# Tuning a minibinder against a DUF1122 protein

The target is a DUF1122 domain-containing protein from Thermoproteaceae.

Target sequence: MFIDIEAFAPLKAVVKRGRFKEEYNVELFLEGERLCHVKIFTGRPPYYTPWAEVFNINPVFIGTEWEEKIYCALHRLMSPGDILYVEYVDDRETFIALQKGEAPEATRLGALLRKCGFKIVKNWYHPEGGLEGGMKLQAVKV

Starting binder sequence: GILERLREILGEEAFEEAKRIYEAIERGDLSVKVRNEEAAKHLYEVLKQFDDELYFRFYRVLNQ

The predicted pose of the binder on its target:
Amino acid sequence: MFIDIEAFAPLKAVVKRGRFKEEYNVELFLEGERLCHVKIFTGRPPYYTPWAEVFNINPVFIGTEWEEKIYCALHRLMSPGDILYVEYVDDRETFIALQKGEAPEATRLGALLRKCGFKIVKNWYHPEGGLEGGMKLQAVKV
Amino acid sequence: GILERLREILGEEAFEEAKRIYEAIERGDLSVKVRNEEAAKHLYEVLKQFDDELYFRFYRVLNQ
Repeated sequence: MFIDIEAFAPLKAVVKRGRFKEEYNVELFLEGERLCHVKIFTGRPPYYTPWAEVFNINPVFIGTEWEEKIYCALHRLMSPGDILYVEYVDDRETFIALQKGEAPEATRLGALLRKCGFKIVKNWYHPEGGLEGGMKLQAVKV
Repeated sequence: GILERLREILGEEAFEEAKRIYEAIERGDLSVKVRNEEAAKHLYEVLKQFDDELYFRFYRVLNQ
């Protein structure tokens, strides 16, 4: 997975390398307002698969056309089999739907990710989990 | 398996550290300490994708 910041246009992408050579951190902005953080891990196929995670989501961004644009841009950057995680901790509609027992793919977030071409794999529900174990949907590019 | 994947990714020193941690969490020892960040990172990434139970054990090690 190569980082092509033009995939996010017209959003501004600020890219920094992580602590490991496989890691990149992308902050996304709309006209100076921070929208979200995207961590990208280029993986080491065949030993483990590349993945991306969207988190630290500005709540004003949720439900906007920019949310869809970001997920669909990530889909274009990814290869089949690559994994996408999206945090839903501040997505009230998705959170409530999951608490009621709705299937992850049928929730607001699940449906949006499917619209961008992802298949929903599972719900990571670990409210005690911190950065890696929190509340997120796992999707895969098919 | 997990250790075979790690052997292909890591140099010898980092692999031995990852193996030490893996074997500790496999037997339920969550007090094991991390001594090598590269070993820990790659063990975490492999567990995250391939072994949910050991992934959460290691997650507890890292957050304790």

Every structure and binding change described here is a computational prediction, not an experimental observation.

## The edges of the interface

Trial 1 makes the binder mutations R5E/D52S. In helix 1, R5 hydrogen-bonds to the backbone of target P46 and Y47, while D52 in helix 4 forms a salt bridge with target K122 and rests on target W124. The pair is predicted to diminish binding. The variant cannot be placed reliably, so the lost charge pairing is only one possible cause.

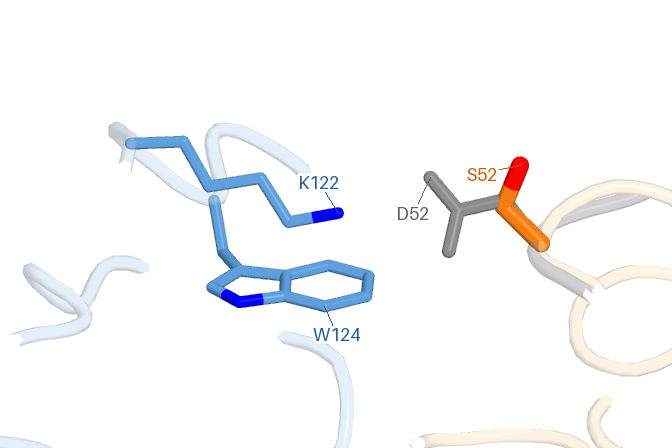
D52S overlaid on the baseline pose near target K122 and W124, with the old side chain gray, the new one orange and target residues blue. Throughout, dashed lines are the polar contacts of just the one model drawn; a bond that most other predictions lack is treated as absent in the text.

Trial 2 tries R5Q/F50L, replacing the same arginine and a phenylalanine that grazes target Y47. It comes out behind in the prediction, with no dependable new contacts. Glutamine has less reach than arginine, and leucine may fill the binder's interior differently, but the two effects cannot be separated.

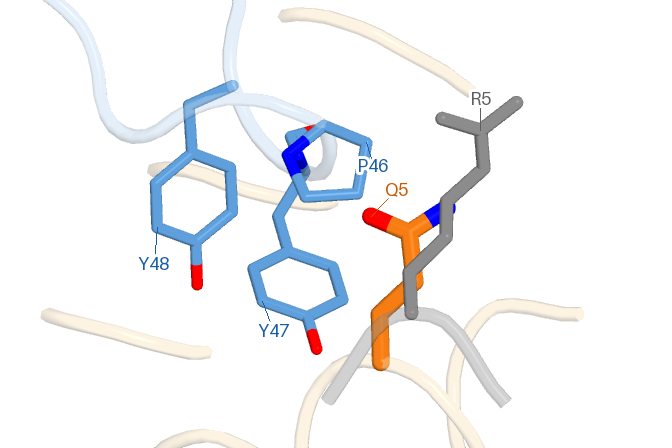
R5Q beside target P46, Y47 and Y48.

Trial 3 is E37N/Y55R. E37 forms a salt bridge with target R19, and Y55 lies against target W124 while hydrogen-bonding to the backbone of target E132. The modelled interface deteriorates, and the starting design remains the baseline. The new arrangement is uncertain, though losing either the negative charge or the aromatic ring could be costly.

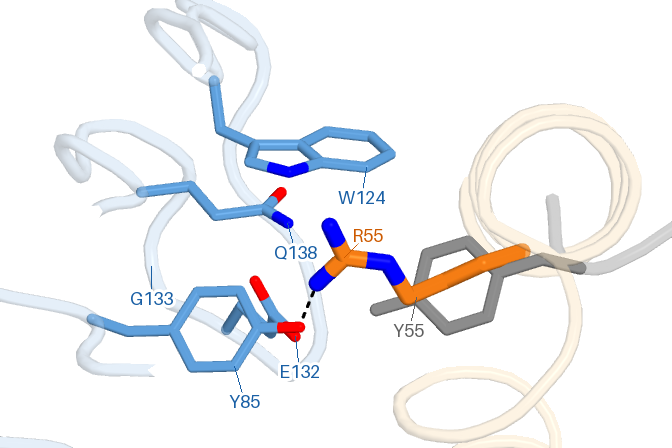
Y55R among target residues including Y85, W124 and E132.

## The aromatic center and its neighbors

Trial 4 combines R5I/I9F/E45V/F56E. R5 holds the target backbone at P46 and Y47, and I9 touches target Y47 and Y48. E45 sits among target F41, Y48 and W51, hydrogen-bonded to the tryptophan but close to the like charge of target E23. F56 leans on target W124 and H126.

The set is predicted to boost binding and becomes the baseline. I5 has no lasting target contact, so the arginine's hydrogen bonds are dispensable in this setting. F9 meets target Y47, V45 nestles against target F41 and Y48, and E56 forms a salt bridge with target K136. Elsewhere, binder Y44, K48 and L62 gain interactions with target E23, Y85 and R19 respectively, while binder V46 leaves target Y48. Removing an acid from an aromatic patch and adding one near a lysine both make chemical sense, although no single mutation can claim the gain.

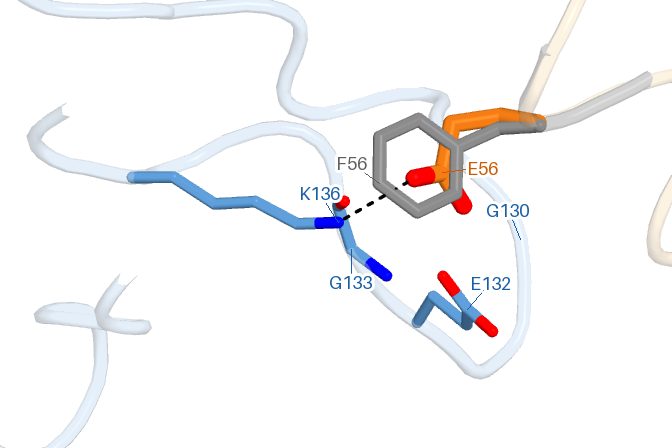
F56E near target G130, E132 and K136, with the old binder overlaid on the new pose.

Trial 5 introduces V45W/Q49Y/Y55R/E56Y. V45 contacts target F41 and Y48, and E56 pairs with target K136. Q49 only brushes target Y48, T49 and Y85, as Y55 does target K39 and W51. The variant falls far behind in the prediction and has no trustworthy placement. The added rings may crowd the interface, and tyrosine cannot replace the charge of E56.

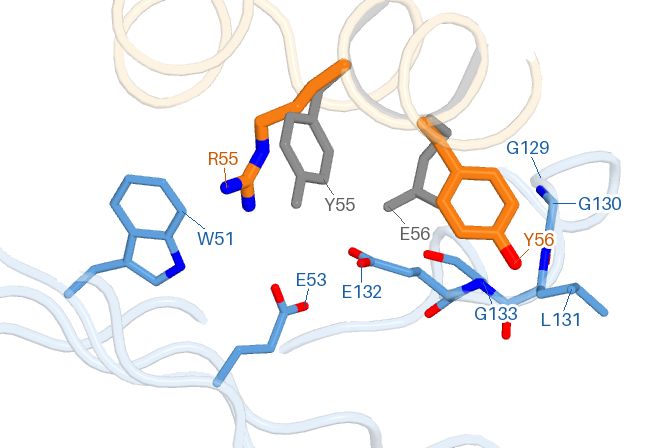
E56Y and Y55R overlaid on the baseline pose, with target W51, E53 and G129 through G133.

Trial 6 makes Y44R/Y59R. Y44 lies against target F20, F41 and W51 and hydrogen-bonds to target E23, while Y59 touches target L131. The modelled interface deteriorates sharply. Where the arginines would settle is unclear, but flexible, charged side chains are probably poor substitutes for rings on these nonpolar surfaces.

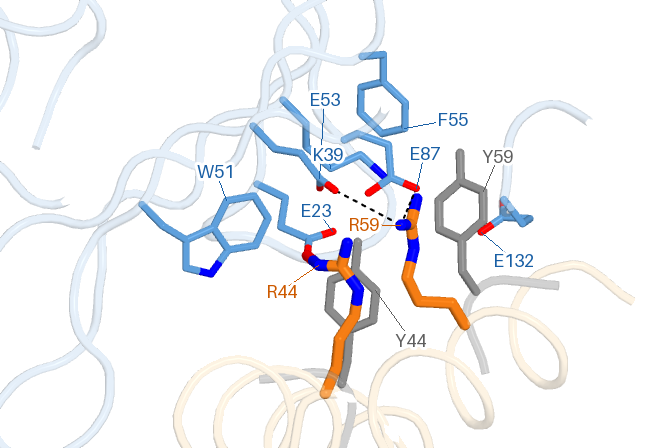
Y44R and Y59R with target residues including E23, K39, W51 and E132.

Trial 7 tests K48A/Y55W/E56K/L62M. K48 runs along target W51 and Y85 and forms a salt bridge with target E53. Y55 skims target K39 and W51, E56 pairs with target K136, and L62 rests on target R19 and F20. These mutations are predicted to diminish binding greatly, leaving no well-defined complex. A plausible cause is disrupted charge pairing, since alanine offers target E53 no partner and K56 could repel target K136.

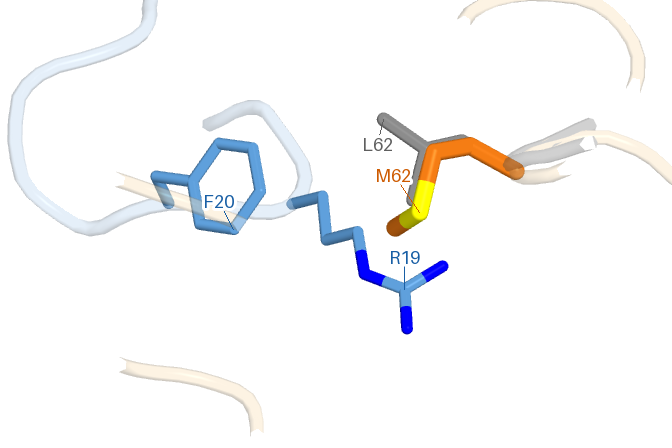
L62M overlaid on the baseline pose beside target R19 and F20.

## The target loops around F20 and Y47

Trial 8, F9V/A40M, shrinks the residue touching target Y47 and enlarges one touching target F20. It comes out behind in the prediction, with its contacts unresolved. Valine may fall short of the tyrosine, or methionine may need more room than the alanine site allows.

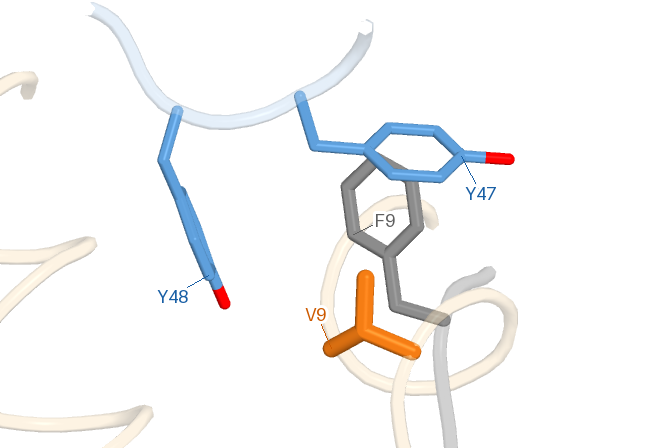
F9V beside target Y47 and Y48.

Trial 9 makes K41R/L62Q. K41 lies along target F20 and forms a salt bridge with target E22. L62 touches target R19 and F20, and its backbone hydrogen-bonds to that arginine. Predicted binding diminishes steeply, and no reliable arrangement emerges. Keeping the positive charge at binder position 41 is not enough here, perhaps because arginine's shape fits poorly or because glutamine gives up leucine's nonpolar packing.

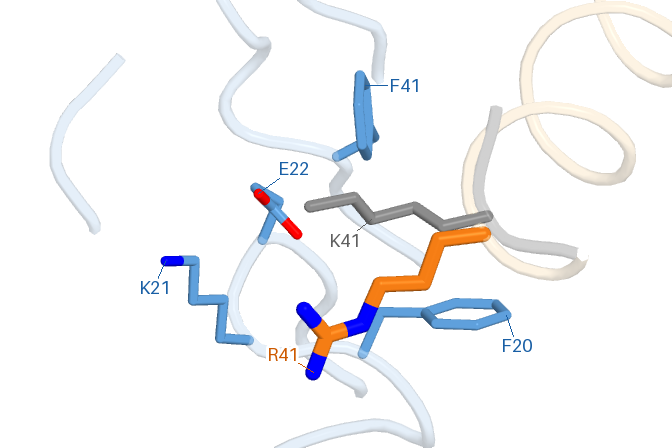
K41R with target F20, K21, E22 and F41.

Trial 10 is V45A/Q49Y. V45 sits on target F41 and Y48, and Q49, a helical turn away, makes glancing contact with target Y48, T49 and Y85. The modelled interface deteriorates badly, leaving the binder's position in doubt. Both a larger and a smaller replacement for V45 have now lost, which suggests that valine fits well. However, both came with Q49Y, which could itself be responsible.

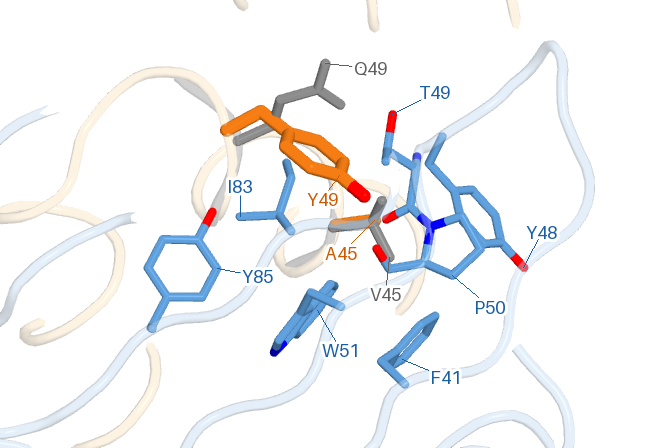
Q49Y and V45A overlaid on the baseline pose, with target residues including F41, Y48, W51 and Y85.

Trial 11 places methionines at two sites with F9M/E37M. F9 contacts target Y47, and E37 pairs with target R19. The result lands far behind the baseline in the prediction. Its contacts cannot be assigned, but methionine supplies neither a flat ring nor a negative charge, and either loss might matter.

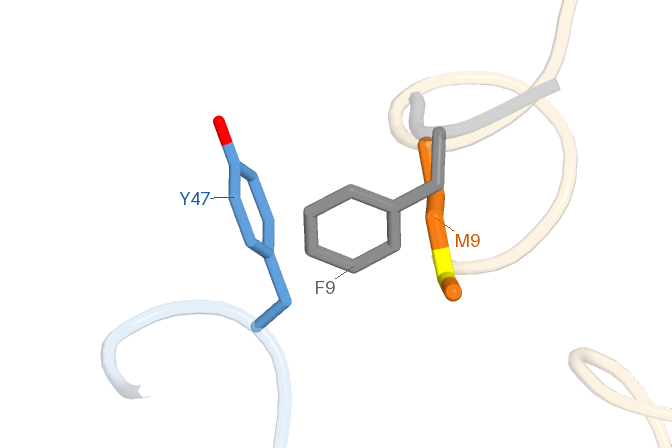
F9M overlaid on the baseline pose next to target Y47.

## Helix 4 and the target strand at W124

Trial 12 tries D52E/L62F. D52 rests on target W124, and L62 on target R19 and F20. The pair is predicted to diminish binding substantially, with no convincing bound geometry. Each mutation keeps the residue's broad chemistry while adding bulk, so space may be tight at one or both sites.

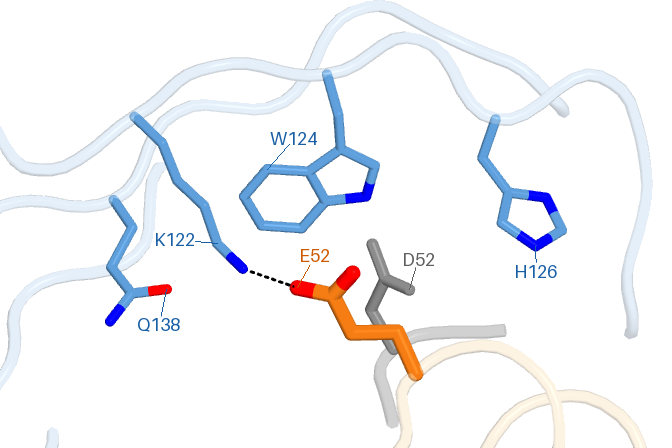
D52E with target K122, W124, H126 and Q138.

Trial 13 combines V34K/D52N/Y55E/Y59P. The loop residue V34 just reaches target R19, and Y55 lightly touches target K39 and W51. D52 and Y59 contact target W124 and L131 respectively. The modelled interface deteriorates severely, and the trial 4 design stays the baseline. With no firm structure to inspect, proline is a natural suspect because it disrupts helices, although K34 could also repel target R19.

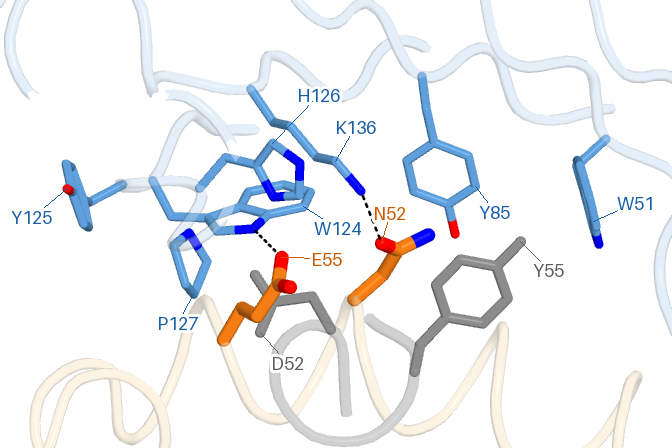
D52N and Y55E with target residues including W51, W124, H126 and K136.

## Helix 3 and the flanking helices

Trial 14 makes K41Y/E53F. Binder K41 contacts target F20 and pairs with target E22, while binder E53 sits near another acid, target E128. This variant comes out ahead in the prediction and becomes the baseline.

Y41 hydrogen-bonds to target E22 and lays its ring against target F20, F41 and Y48. F53 settles on target H126 and E128, and binder F9 gains contact with target Y48. Tyrosine seems to suit a site that is partly aromatic and partly polar, while phenylalanine probably trades charge repulsion for packing. Either or both could drive the improvement.

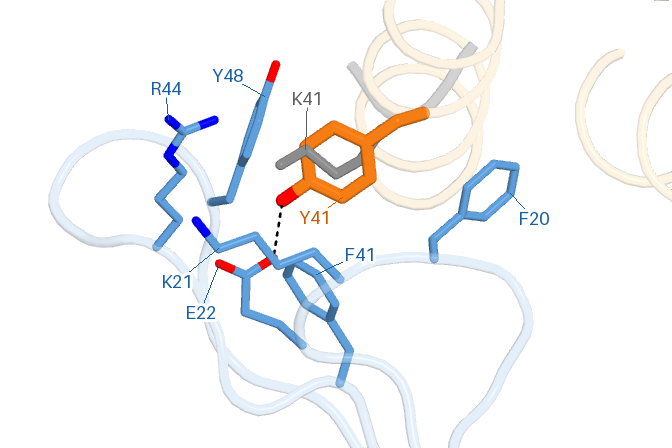
K41Y among target residues including F20, E22, F41 and Y48.

Trial 15 introduces I21V/H42F. I21, in helix 2, has no persistent contact with the target. H42 lies against target Y48 and hydrogen-bonds to it. The modelled interface improves greatly, and both mutations join the baseline.

F42 now rests on target Y47, and its neighbors shift too. Binder Y41 leaves target F41 and Y48, instead touching target K21 and hydrogen-bonding to target Y47. Binder F9 exchanges target Y48 for target P46. The gain plausibly comes from this gathering of rings around target Y47, though an indirect contribution from V21, still away from the interface, cannot be excluded.

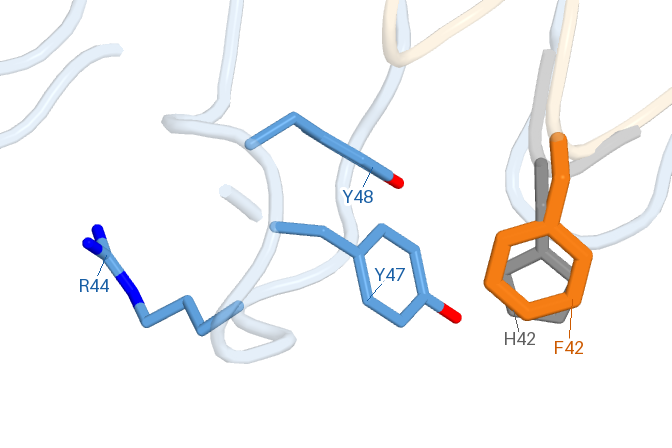
H42F beside target R44, Y47 and Y48.

## The charged rim

Trial 16 tests Y44D/R57Y. Y44 covers target F20 and F41, and R57 forms a salt bridge with target E128. The prediction puts this variant far behind, without a settled binding mode. Aspartate brings charge to an aromatic surface, as arginine did in trial 6, while tyrosine at position 57 removes a charge pair. Both changes may contribute.

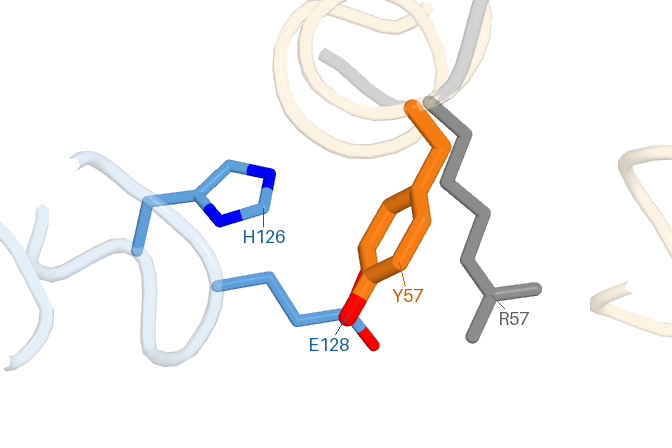
R57Y overlaid on the baseline pose near target H126 and E128.

Trial 17 makes I25V/E37L. I25 in helix 2 does not consistently touch the target, whereas E37 still pairs with target R19. The mutations are predicted to diminish binding sharply. The new contacts are uncertain, but leucine cannot form the salt bridge, which offers a likely explanation.

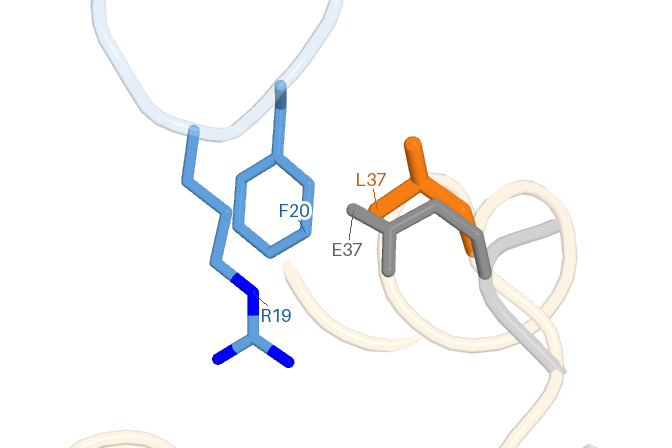
E37L in trial 17, beside target R19 and F20.

Trial 18 is A14T/E37L, again replacing the partner of target R19, this time along with A14, which has no regular target contact. The modelled interface deteriorates drastically, and the binder has no dependable placement. Every variant that replaces E37, whether with asparagine, methionine or leucine, has lost. That points to the salt bridge, although E37 is never mutated alone.

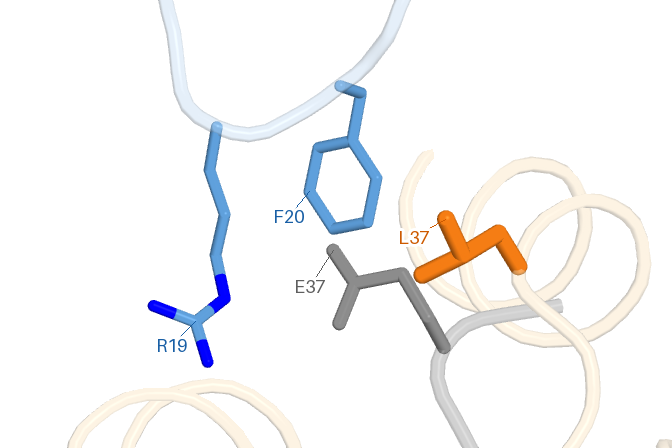
E37L in trial 18, beside target R19 and F20.

## The whole interface

The best design is the one from trial 15, carrying R5I/I9F/I21V/K41Y/H42F/E45V/E53F/F56E. It comes out far ahead of the starting binder in the prediction, with a confidently modelled interface.

Final binder sequence: GILEILREFLGEEAFEEAKRVYEAIERGDLSVKVRNEEAAYFLYVVLKQFDDFLYERFYRVLNQ

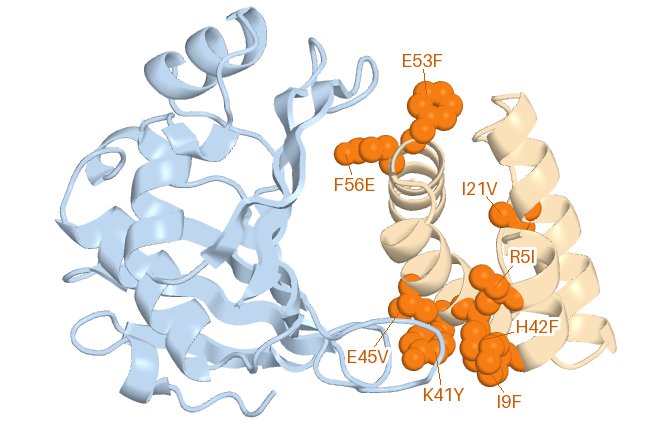
The final complex, with the target pale blue, the binder pale orange and side chains that differ from the start as orange spheres.

The predictions favor a binder that meets this target's aromatic residues with rings and compact nonpolar side chains. Binder F9, Y41 and F42 gather around target Y47, and Y41 also hydrogen-bonds to target E22. Binder A40, Y44 and L62 cover target F20, while V45 fits among target F41, Y47, Y48 and W51. Nearby, binder Q49 hydrogen-bonds to the backbone of target T49, and F53 lies on target H126 and E128.

Around that center, the predictions favor complementary charges. Binder E37 pairs with target R19, binder K48 with target E53, binder D52 and E56 with target K136, and binder R57 with target E128.

Because the mutations come in groups, the warnings are inferences. The predictions argue against removing the acid at binder position 37, putting a charge at 44, giving up the ring at 9, or replacing Q49 with a bulky tyrosine. Every variant that alters D52, Y55, Y59 or L62 also falls behind. At positions 45 and 53, where binder acids sat near target acids, the favored design uses nonpolar side chains instead.